# Antibody substitutions at an interface with maltose O-acetyltransferase

The target was maltose O-acetyltransferase from Flavobacteriaceae.

Target sequence: MKIEKAHRGDAEKITDLTICSKNYWNYGDSQIAEWKDELTITSKYIDENQVYKLTINNELIGFYAFRPENNELVKLNFLFIEPKYIGKGHGKILMTDFVKRIEKTGHKKATLDADPNAEKFYESVGFKVVGKLKSSIKDRFLPIMEMEIKPAYNNI

Starting antibody Fv, numbered sequentially along each chain: VH: EVQLVQSGAEVKKPGSSVKVSCKASGYTFTSYPISWVRQAPGQGLEWMGEIVPKNGRAYYAQKFQGRVTITADESTSTAYMELSSLRSEDTAVYYCARYVLDYETFDYWGQGTLVTVSS VL: NFMLTQPHSVSESPGKTVTISCTRSSGSIGDFPVQWYQQRPGSAPTTVIYRDNERPSGVPDRFSGSIDSSSNSASLTISGLKTEDEADYYCQSGDLFLDVIVFGGGTKLTVL

The two are predicted to dock like this:
């Protein structure tokens, strides 16, 4: 099992995984097609952003992506797991890697716009709901969630 | 150009402390961790710890826990390593190195600081 | 924590190929990326391989890195050996969950 920075050549596999994982919640093909641009992870996006993939025996199992929003805040833009691996702890492993990595950047907070089906998962990682964002689906809202990264302490 | 310039060589007596500086230039100091790595004469590289300058969080190798203090001063773009209770075994060249999270490597190293511990 | 074990020395003739191993004592070598550094006498180390098998700009393609999960080891391979390749070589890896960075013991490469 390995977590590593994605290469630009991973774009098609990562996009395919994103689409399959998003459709795990039964949004249907027409709704997924409406989100095509939003769910496409391009080679340029991988070059310009922090994208990390989880592989087992060279098989892509999941990934996350983030970018700095400002000197204090990072945004987790994507977290997706291959559907047959959902609910087996791989999301927690990816989020542990994410938290440890942003601790080393020194940013104080992380934010995300959660799929409502994933809200409880993000709460288990340490995120809390701080707002709501309108979805492209009528009467659907995405929880806006935040997590504080532990304050730095000089030698206890 | 990225540079890490360290303070000069030091001769210390056993039981004393040494503080080595590492002044960074040519990049945004708070964007990269700085590690300290030492090398005893004829020996290999040994990671001592690192500092995240933006938040002051330090991480230490277990061997040095309790004897080493790594700090950073953002206003001067300078990292420091202080090693206490010096012994003859602490005679080494001490390097600072910039850690690049994306590539998980040390891309720039200071010139090294020789610390000699002798009676 | 864990250790990275390298052979103390290796030697080979100019034009030949050498492989330097780096074996992880506990945990999987494949879980975290492995870097390789070259150090000439009196100089700071420089990166020749990072993230298992990638080369920084300016490092010749005769330097390559690989991972062998069955032996729990990484390898640095230098083909077409040149006398200028004579140096000490260190592998380095880490463990993000243990908050540690570990260097191998180093390998002195002699080109005879």
């Amino acid at each position: 099992m390995k977590i590593e920075k994605a290469h630009r050549g991973d774009a098609e596999k990562i996009t395919d995984l994103t689409i399959c994982s998003k459709n795990y919640w039964n949004y249907g093909d027409s709704q997924i097609a409406e989100w095509k641009d939003e769910l496409t992870i391009t080679s340029k996006y991988i070059d310009e952003n922090q994208v990390y993939k989880l592989t087992i025996n060279n098989e892509l199992i999941g990934f996350y992506a983030f970018r700095p929003e400002n000197n204090e805040l990072v945004k987790l833009n994507f977290l997706f797991i291959e559907p047959k691996y959902i609910g087996k702890g791989h999301g927690k492993i990816l989020m542990t890697d994410f938290v440890k990595r942003i601790e080393k950047t020194g940013h104080k907070k992380a934010t995300l716009d959660a799929d409502p089906n994933a809200e409880k998962f993000y709460e288990s990682v340490g995120f809390k709901v701080v707002g709501k964002l309108k979805s492209s689906i009528k009467d659907r809202f995405l929880p806006i969630m935040e997590m504080e990264i532990k304050p730095a302490y000089n030698n206890i | 150009e990225v540079q890490l310039v360290q303070s000069g060589a030091e001769v210390k007596k056993p039981g004393s402390s040494v503080k080595v500086s590492c002044k960074a230039s040519g990049y945004t100091f708070t964007s990269y961790p700085i590690s300290w790595v030492r090398q005893a004469p004829g020996q290999g590289l040994e990671w001592m710890g690192e500092i995240v300058p933006k938040n002051g969080r330090a991480y230490y190798a277990q061997k040095f826990q309790g004897r080493v203090t790594i700090t950073a001063d953002e206003s001067t773009s300078t990292a420091y390593m202080e090693l206490s209770s010096l012994r003859s075994e602490d005679t080494a060249v001490y390097y600072c190195a910039r850690y690049v999270l994306d590539y998980e490597t040390f891309d720039y190293w200071g010139q090294g600081t020789l610390v000699t511990v002798s009676s | 924590n864990f250790m990275l074990t390298q052979p103390h020395s290796v030697s080979e003739s100019p034009g030949k190929t050498v492989t330097i191993s780096c074996t992880r004592s506990s945990g999987s070598i494949g879980d975290f990326p492995v870097q390789w550094y070259q150090q000439r006498p009196g100089s700071a180390p420089t990166t020749v391989i990072y993230r298992d098998n990638e080369r920084p700009s300016g490092v010749p393609d005769r330097f390559s890195g690989s991972i062998d999960s069955s032996s729990n080891s990484a390898s640095l391979t230098i083909s077409g050996l040149k006398t200028e390749d004579e140096a000490d070589y260190y592998c380095q890896s880490g463990d993000l969950f243990l908050d540690v960075i570990v260097f191998g013991g180093g390998t002195k490469l002699t080109v005879l």

Every structure and every effect on binding described here was computed, not measured.

## The heavy-chain loops

The first variant carried heavy V100N, at a CDR-H3 valine with no consistent target contact. It was predicted to leave the antibody less able to bind than its parent, the starting design. No reliable bound arrangement emerged. Contacts did not explain the loss, though the valine may have supported the loop's shape.

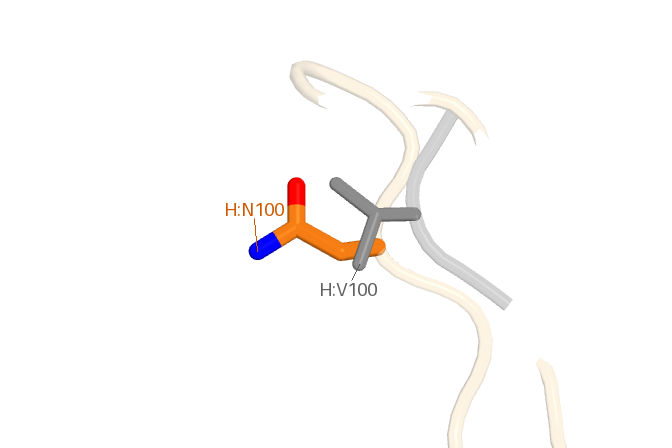
Heavy V100N, with the old side chain gray and the new one orange; target residues, otherwise blue, are too distant to appear. The close-ups each come from a single predicted structure, whose polar contacts are dashed; only those that persist from model to model count as bonds in the text.

Heavy G56A added a methyl group at a CDR-H2 position that also lacked a steady partner. Introducing it kept the predicted affinity about the same, and the parent was retained. The alanine found no partner either, suggesting that a small side chain fitted here but contributed little.

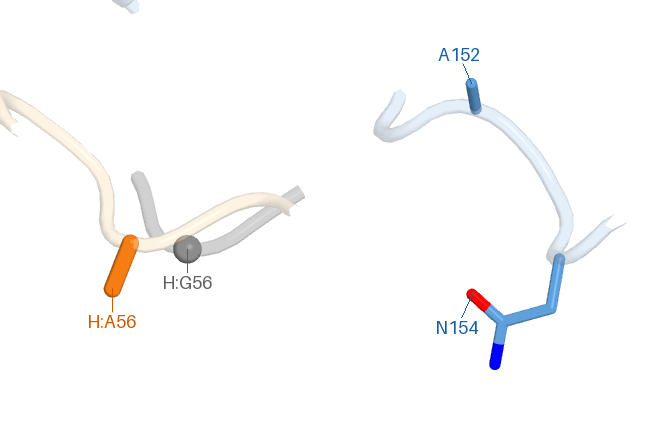
Heavy G56A near target A152 and N154.

Heavy V52S and K54S shortened two CDR-H2 side chains. The valine had rested against target K104, while the lysine had touched target G106 and hydrogen-bonded to the backbone of target N71. There was reason to expect much weaker binding, and the pair was dropped. The complex could not be modelled with confidence. Two serines may have left too little contact surface, but their effects could not be separated.

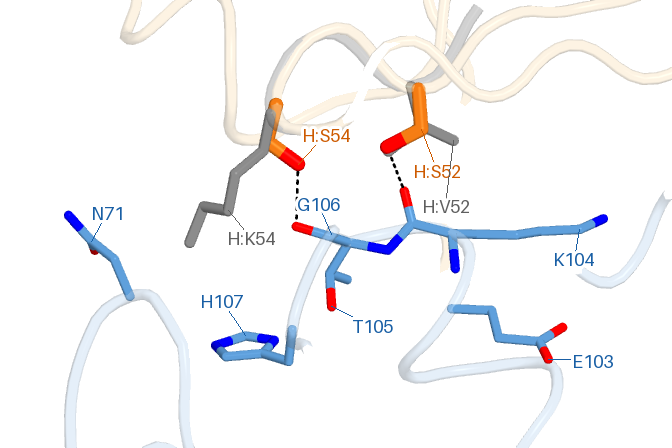
Heavy V52S and K54S with target N71 and E103 through H107.

## The light-chain loops and CDR-H2

Light P33N replaced a CDR-L1 proline with no regular target contact, and light F97Y altered a CDR-L3 ring lying against target T96. Carrying both, the antibody was predicted to bind far better, and it became the parent. Light N33 hydrogen-bonded to target K2, while light Y97 hydrogen-bonded to target D97 and packed against target D97 and K100. Light D99 gained a salt bridge to target K104 as heavy E104 lost one to target R101. Either new polar group could have helped by pairing with a charged target side chain.

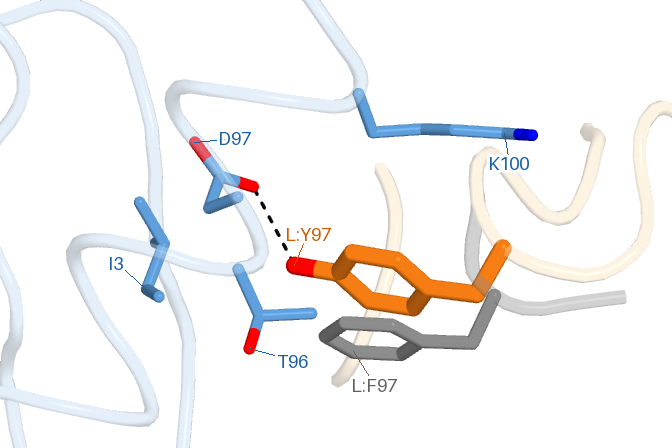
Light F97Y among target I3, T96, D97 and K100.

Heavy V52T changed the valine beside target K104, and light D52N neutralized a CDR-L2 aspartate that formed a salt bridge with target K2. If tested, this variant was expected to come out far behind the parent, so it was discarded. The threonine hydrogen-bonded to the backbone of target K104, but the asparagine only grazed target K2, and light R51 lost its bond to the backbone of target K5. The missing charge pair was a plausible cause.

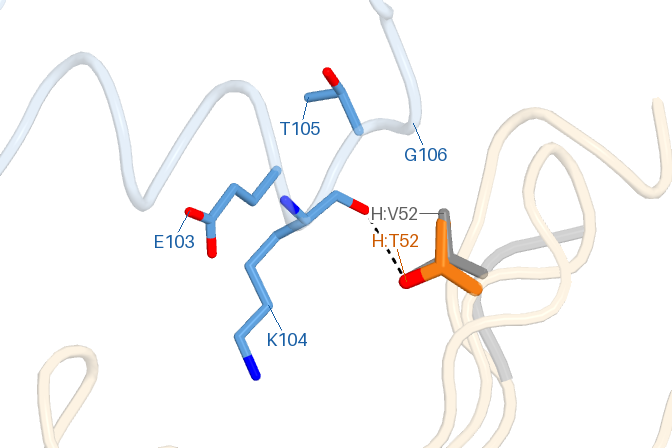
Heavy V52T beside target E103 through G106.

Light N53S, at a position without a stable contact, accompanied light Y97F, which removed the hydroxyl from the ring touching target D97 and K100. The variant was predicted to be much less able to bind and was set aside. The serine stayed unengaged, the phenylalanine returned to target T96, and light R51 again lost its backbone bond to target K5. This pointed to the tyrosine's hydrogen bond with target D97, although the hydroxyl was never changed alone.

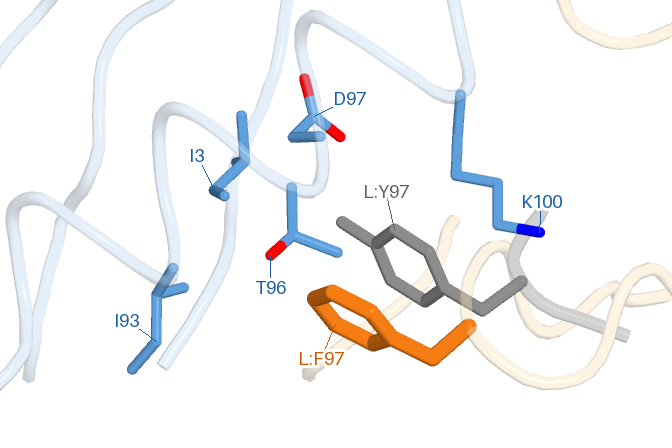
Light Y97F with target I3, I93, T96, D97 and K100.

## Around target K104

Heavy L101Y and light L96Y enlarged two leucines that flanked target K104, the first also touching target T105 and the second target K100. Introducing them sharply lowered the predicted affinity, and the parent stood. No dependable model of the complex resulted, so crowding by one or both tyrosines remained only a guess.

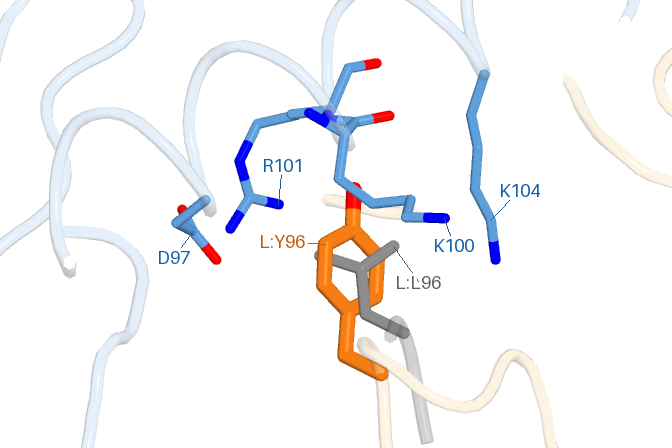
Light L96Y with target D97, K100, R101 and K104.

Light L96F was then made alone, at the leucine contacting target K100 and K104. There was reason to expect stronger binding, and the variant became the parent. The phenylalanine kept both contacts and added target R101. Lysine and arginine carry hydrocarbon stems beneath their charged tips, and the ring probably covered these more fully. The preceding loss therefore seemed to involve heavy Y101 or the hydroxyl of light Y96, since a ring itself fitted here.

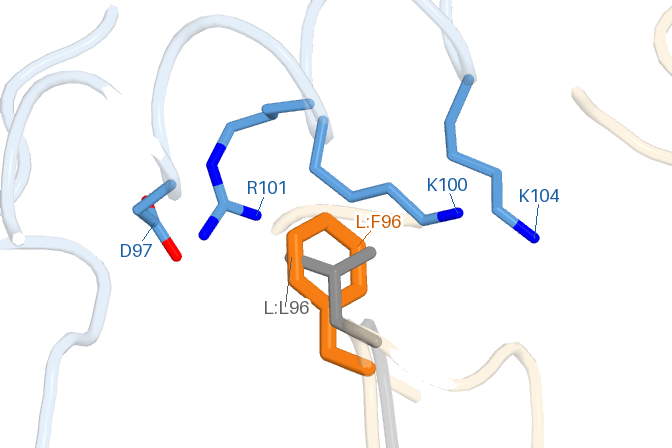
Light L96F with target D97, K100, R101 and K104.

Heavy V52Q and D102Q replaced residues lying against target K104 and K5, respectively. With both glutamines, the antibody was predicted to bind like the parent, and neither was kept. Heavy Q52 hydrogen-bonded to the backbone of target K104 and T105, and heavy Q102 added a bond to target Q50, but heavy Y59 lost contact with target K104. New hydrogen bonds replace bonds to water, which may explain the lack of net gain.

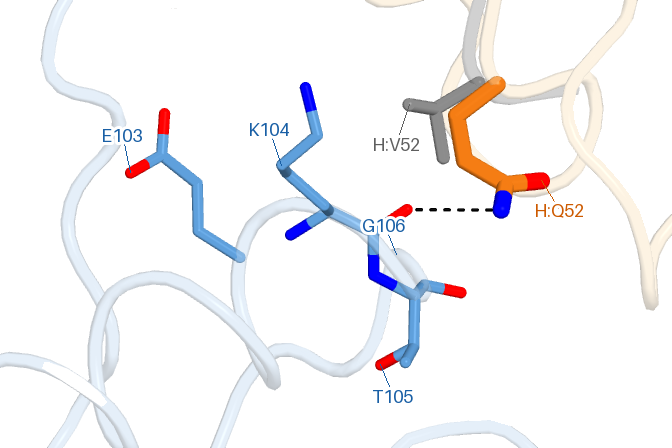
Heavy V52Q beside target E103 through G106.

## The CDR3 loops and the rim

Heavy R57N replaced an arginine resting on target P151, while light Y97E replaced the tyrosine bonded to target D97. In a test, the pair would be expected to fall far behind the parent, and it was dropped. The asparagine only brushed target P151 and A152, and the glutamate placed a negative charge near target D97. Repulsion, together with loss of the tyrosine's contacts, seemed the likelier cause.

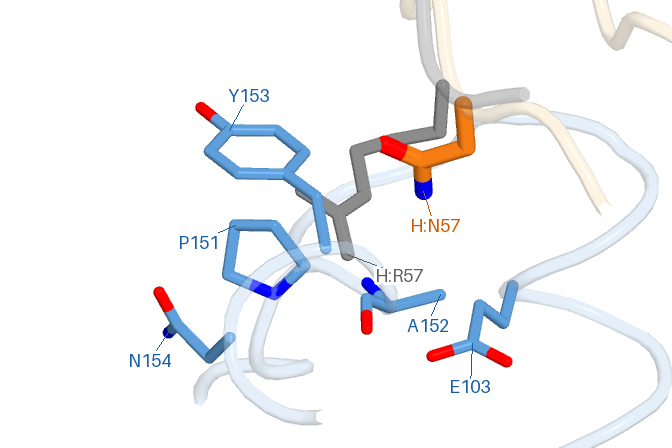
Heavy R57N near target E103 and P151 through N154.

Heavy L101V shortened the leucine on target K104 and T105, and light R51L removed an arginine hydrogen-bonded to target H7 and the backbone of target K5. The variant was predicted to be less able to bind and was not kept. The valine preserved the leucine's contacts and added target R101, whereas light L51 scarcely reached target K5. Losing the arginine's bonds probably outweighed several contacts gained by the heavy chain.

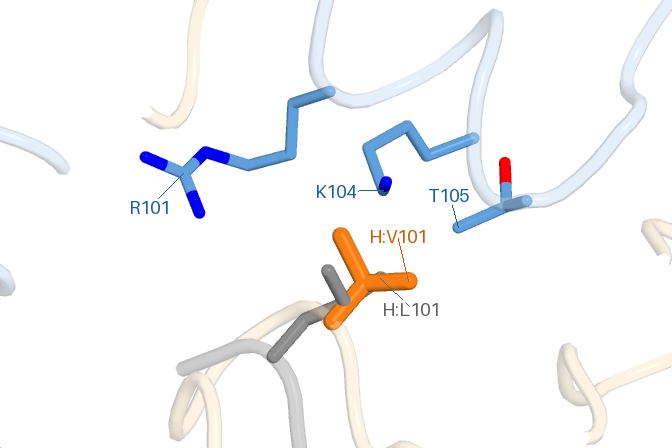
Heavy L101V with target R101, K104 and T105.

Heavy S31K put a positive charge at a CDR-H1 position with no persistent target contact. Introducing it left the computed affinity about the same, and the parent stayed. The lysine found no partner either, presumably because it lay too far from the target.

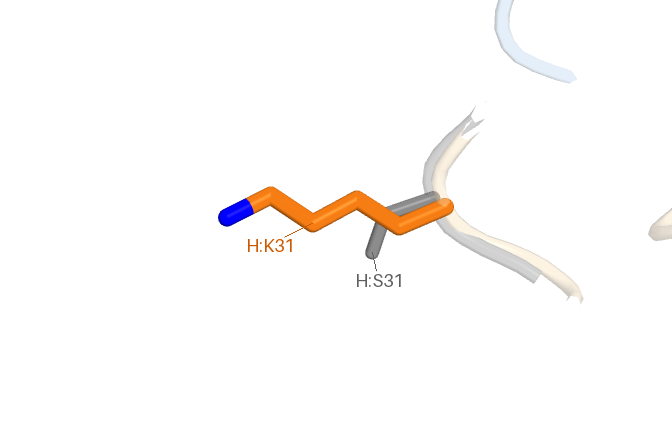
Heavy S31K, with no target residue near enough to be drawn.

Light D99Y replaced the CDR-L3 aspartate that formed salt bridges with target K100 and K104. There was reason to expect far weaker binding, so the aspartate was retained. The tyrosine packed against both lysines and hydrogen-bonded to target E103, but heavy K54, Y59 and L101 each lost a contact. Packing apparently could not replace a negative charge between two lysines, and the ring may also have displaced the heavy chain.

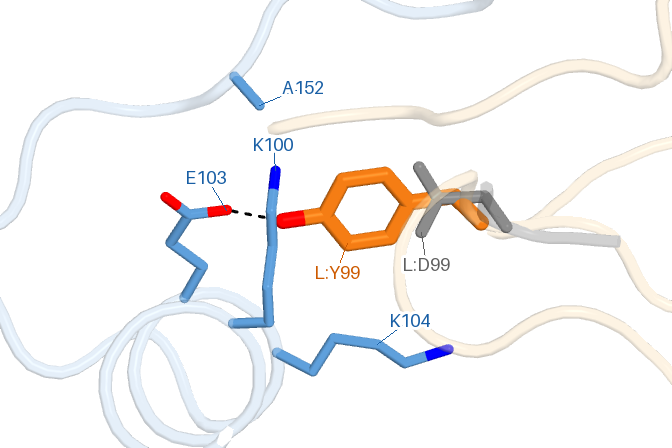
Light D99Y among target K100, E103, K104 and A152.

## The CDR1 and CDR2 contacts

Heavy K54L and R57E removed two positive charges. The lysine had touched target G106 and hydrogen-bonded to target H107, and the arginine had lain against target P151. Carrying both substitutions, the antibody was predicted to bind like the parent, which was retained. The leucine contacted target N71, G106 and H107, and the glutamate still met target P151. These positions seemed to supply surface more than any particular charge.

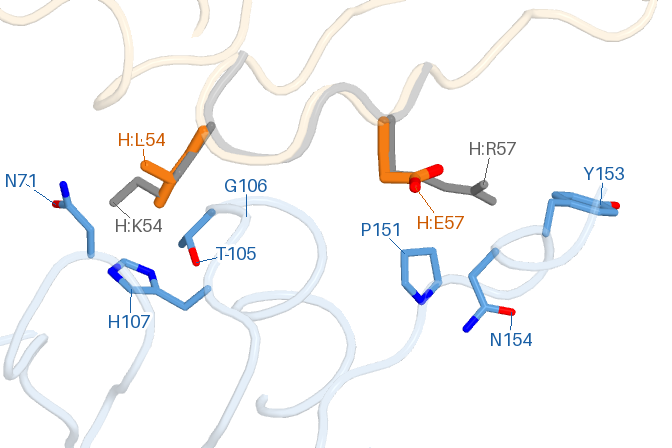
Heavy K54L and R57E near target N71, G106, H107 and P151.

Heavy P33L replaced a CDR-H1 proline that only just reached target K104, and heavy Y99F altered a CDR-H3 residue without a steady contact. If tested, the variant was expected to come out ahead, and it became the parent. The leucine packed against target K104, while the phenylalanine remained unengaged. Heavy K54, heavy R57 and light R51 gained contacts, though heavy L101 lost target T105. Closer enclosure of target K104 was a plausible reason, but an indirect effect of heavy F99 was also possible.

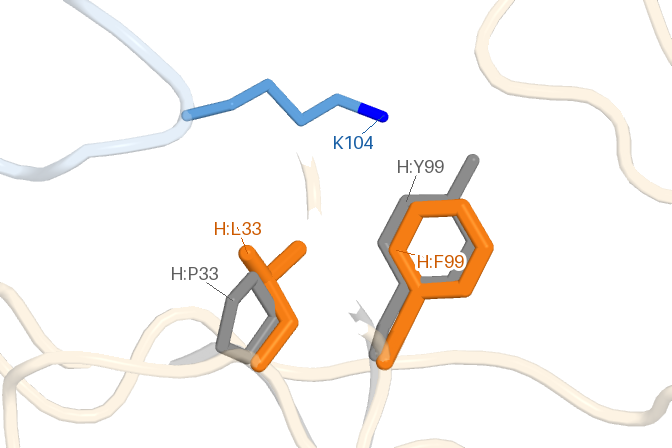
Heavy P33L and Y99F with target K104.

Light G30D changed a glycine in marginal contact with target K2, and light D52W replaced that lysine's salt-bridge partner. The variant was predicted to be less able to bind and was discarded. The tryptophan lay against target K2, but light D30 hardly reached it and light N33 lost its hydrogen bond to it. Neither the ring nor the relocated acid appeared to make up for the original charge pair.

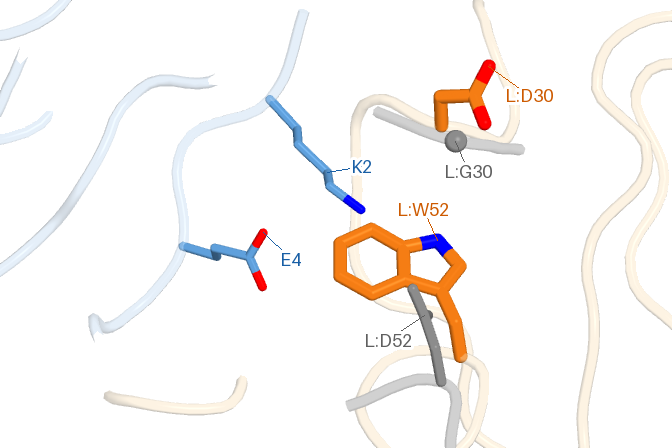
Light G30D and D52W near target K2 and E4.

## The interface as a whole

The best design carried heavy P33L and Y99F with light P33N, L96F and F97Y. It was predicted to bind far better than the starting antibody, with a confidently modelled interface.

Its sequence: VH: EVQLVQSGAEVKKPGSSVKVSCKASGYTFTSYLISWVRQAPGQGLEWMGEIVPKNGRAYYAQKFQGRVTITADESTSTAYMELSSLRSEDTAVYYCARFVLDYETFDYWGQGTLVTVSS VL: NFMLTQPHSVSESPGKTVTISCTRSSGSIGDFNVQWYQQRPGSAPTTVIYRDNERPSGVPDRFSGSIDSSSNSASLTISGLKTEDEADYYCQSGDFYLDVIVFGGGTKLTVL

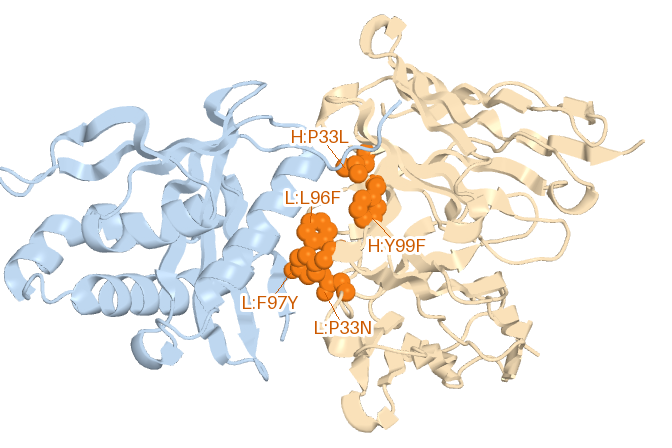
The whole final complex, with the target pale blue, the antibody pale orange and the side chains that differ from the start as orange spheres.

The predictions favored an antibody that met the target's lysines with acids at their tips and nonpolar surface along their stems. Heavy E50 paired with target K104, light D99 with target K100 and K104, and light D52 with target K2, assisted by light N33. Heavy L33, V52, Y59 and L101 surrounded target K104, while light F96 covered target K100 and R101. The models also favored hydrogen-bond donors at light Y97, facing target D97, and light R51, facing target H7 and the backbone of target K5. Of these preferences, only those for light F96 and D99 rested on single substitutions.

The predictions argued against trading the acids at light 52 and 99 for neutral side chains, placing an acid beside target D97, shrinking heavy 52 and 54 together to serine, or putting tyrosines at both heavy 101 and light 96. Heavy 31, 54, 56 and 57 tolerated some changes without predicted benefit.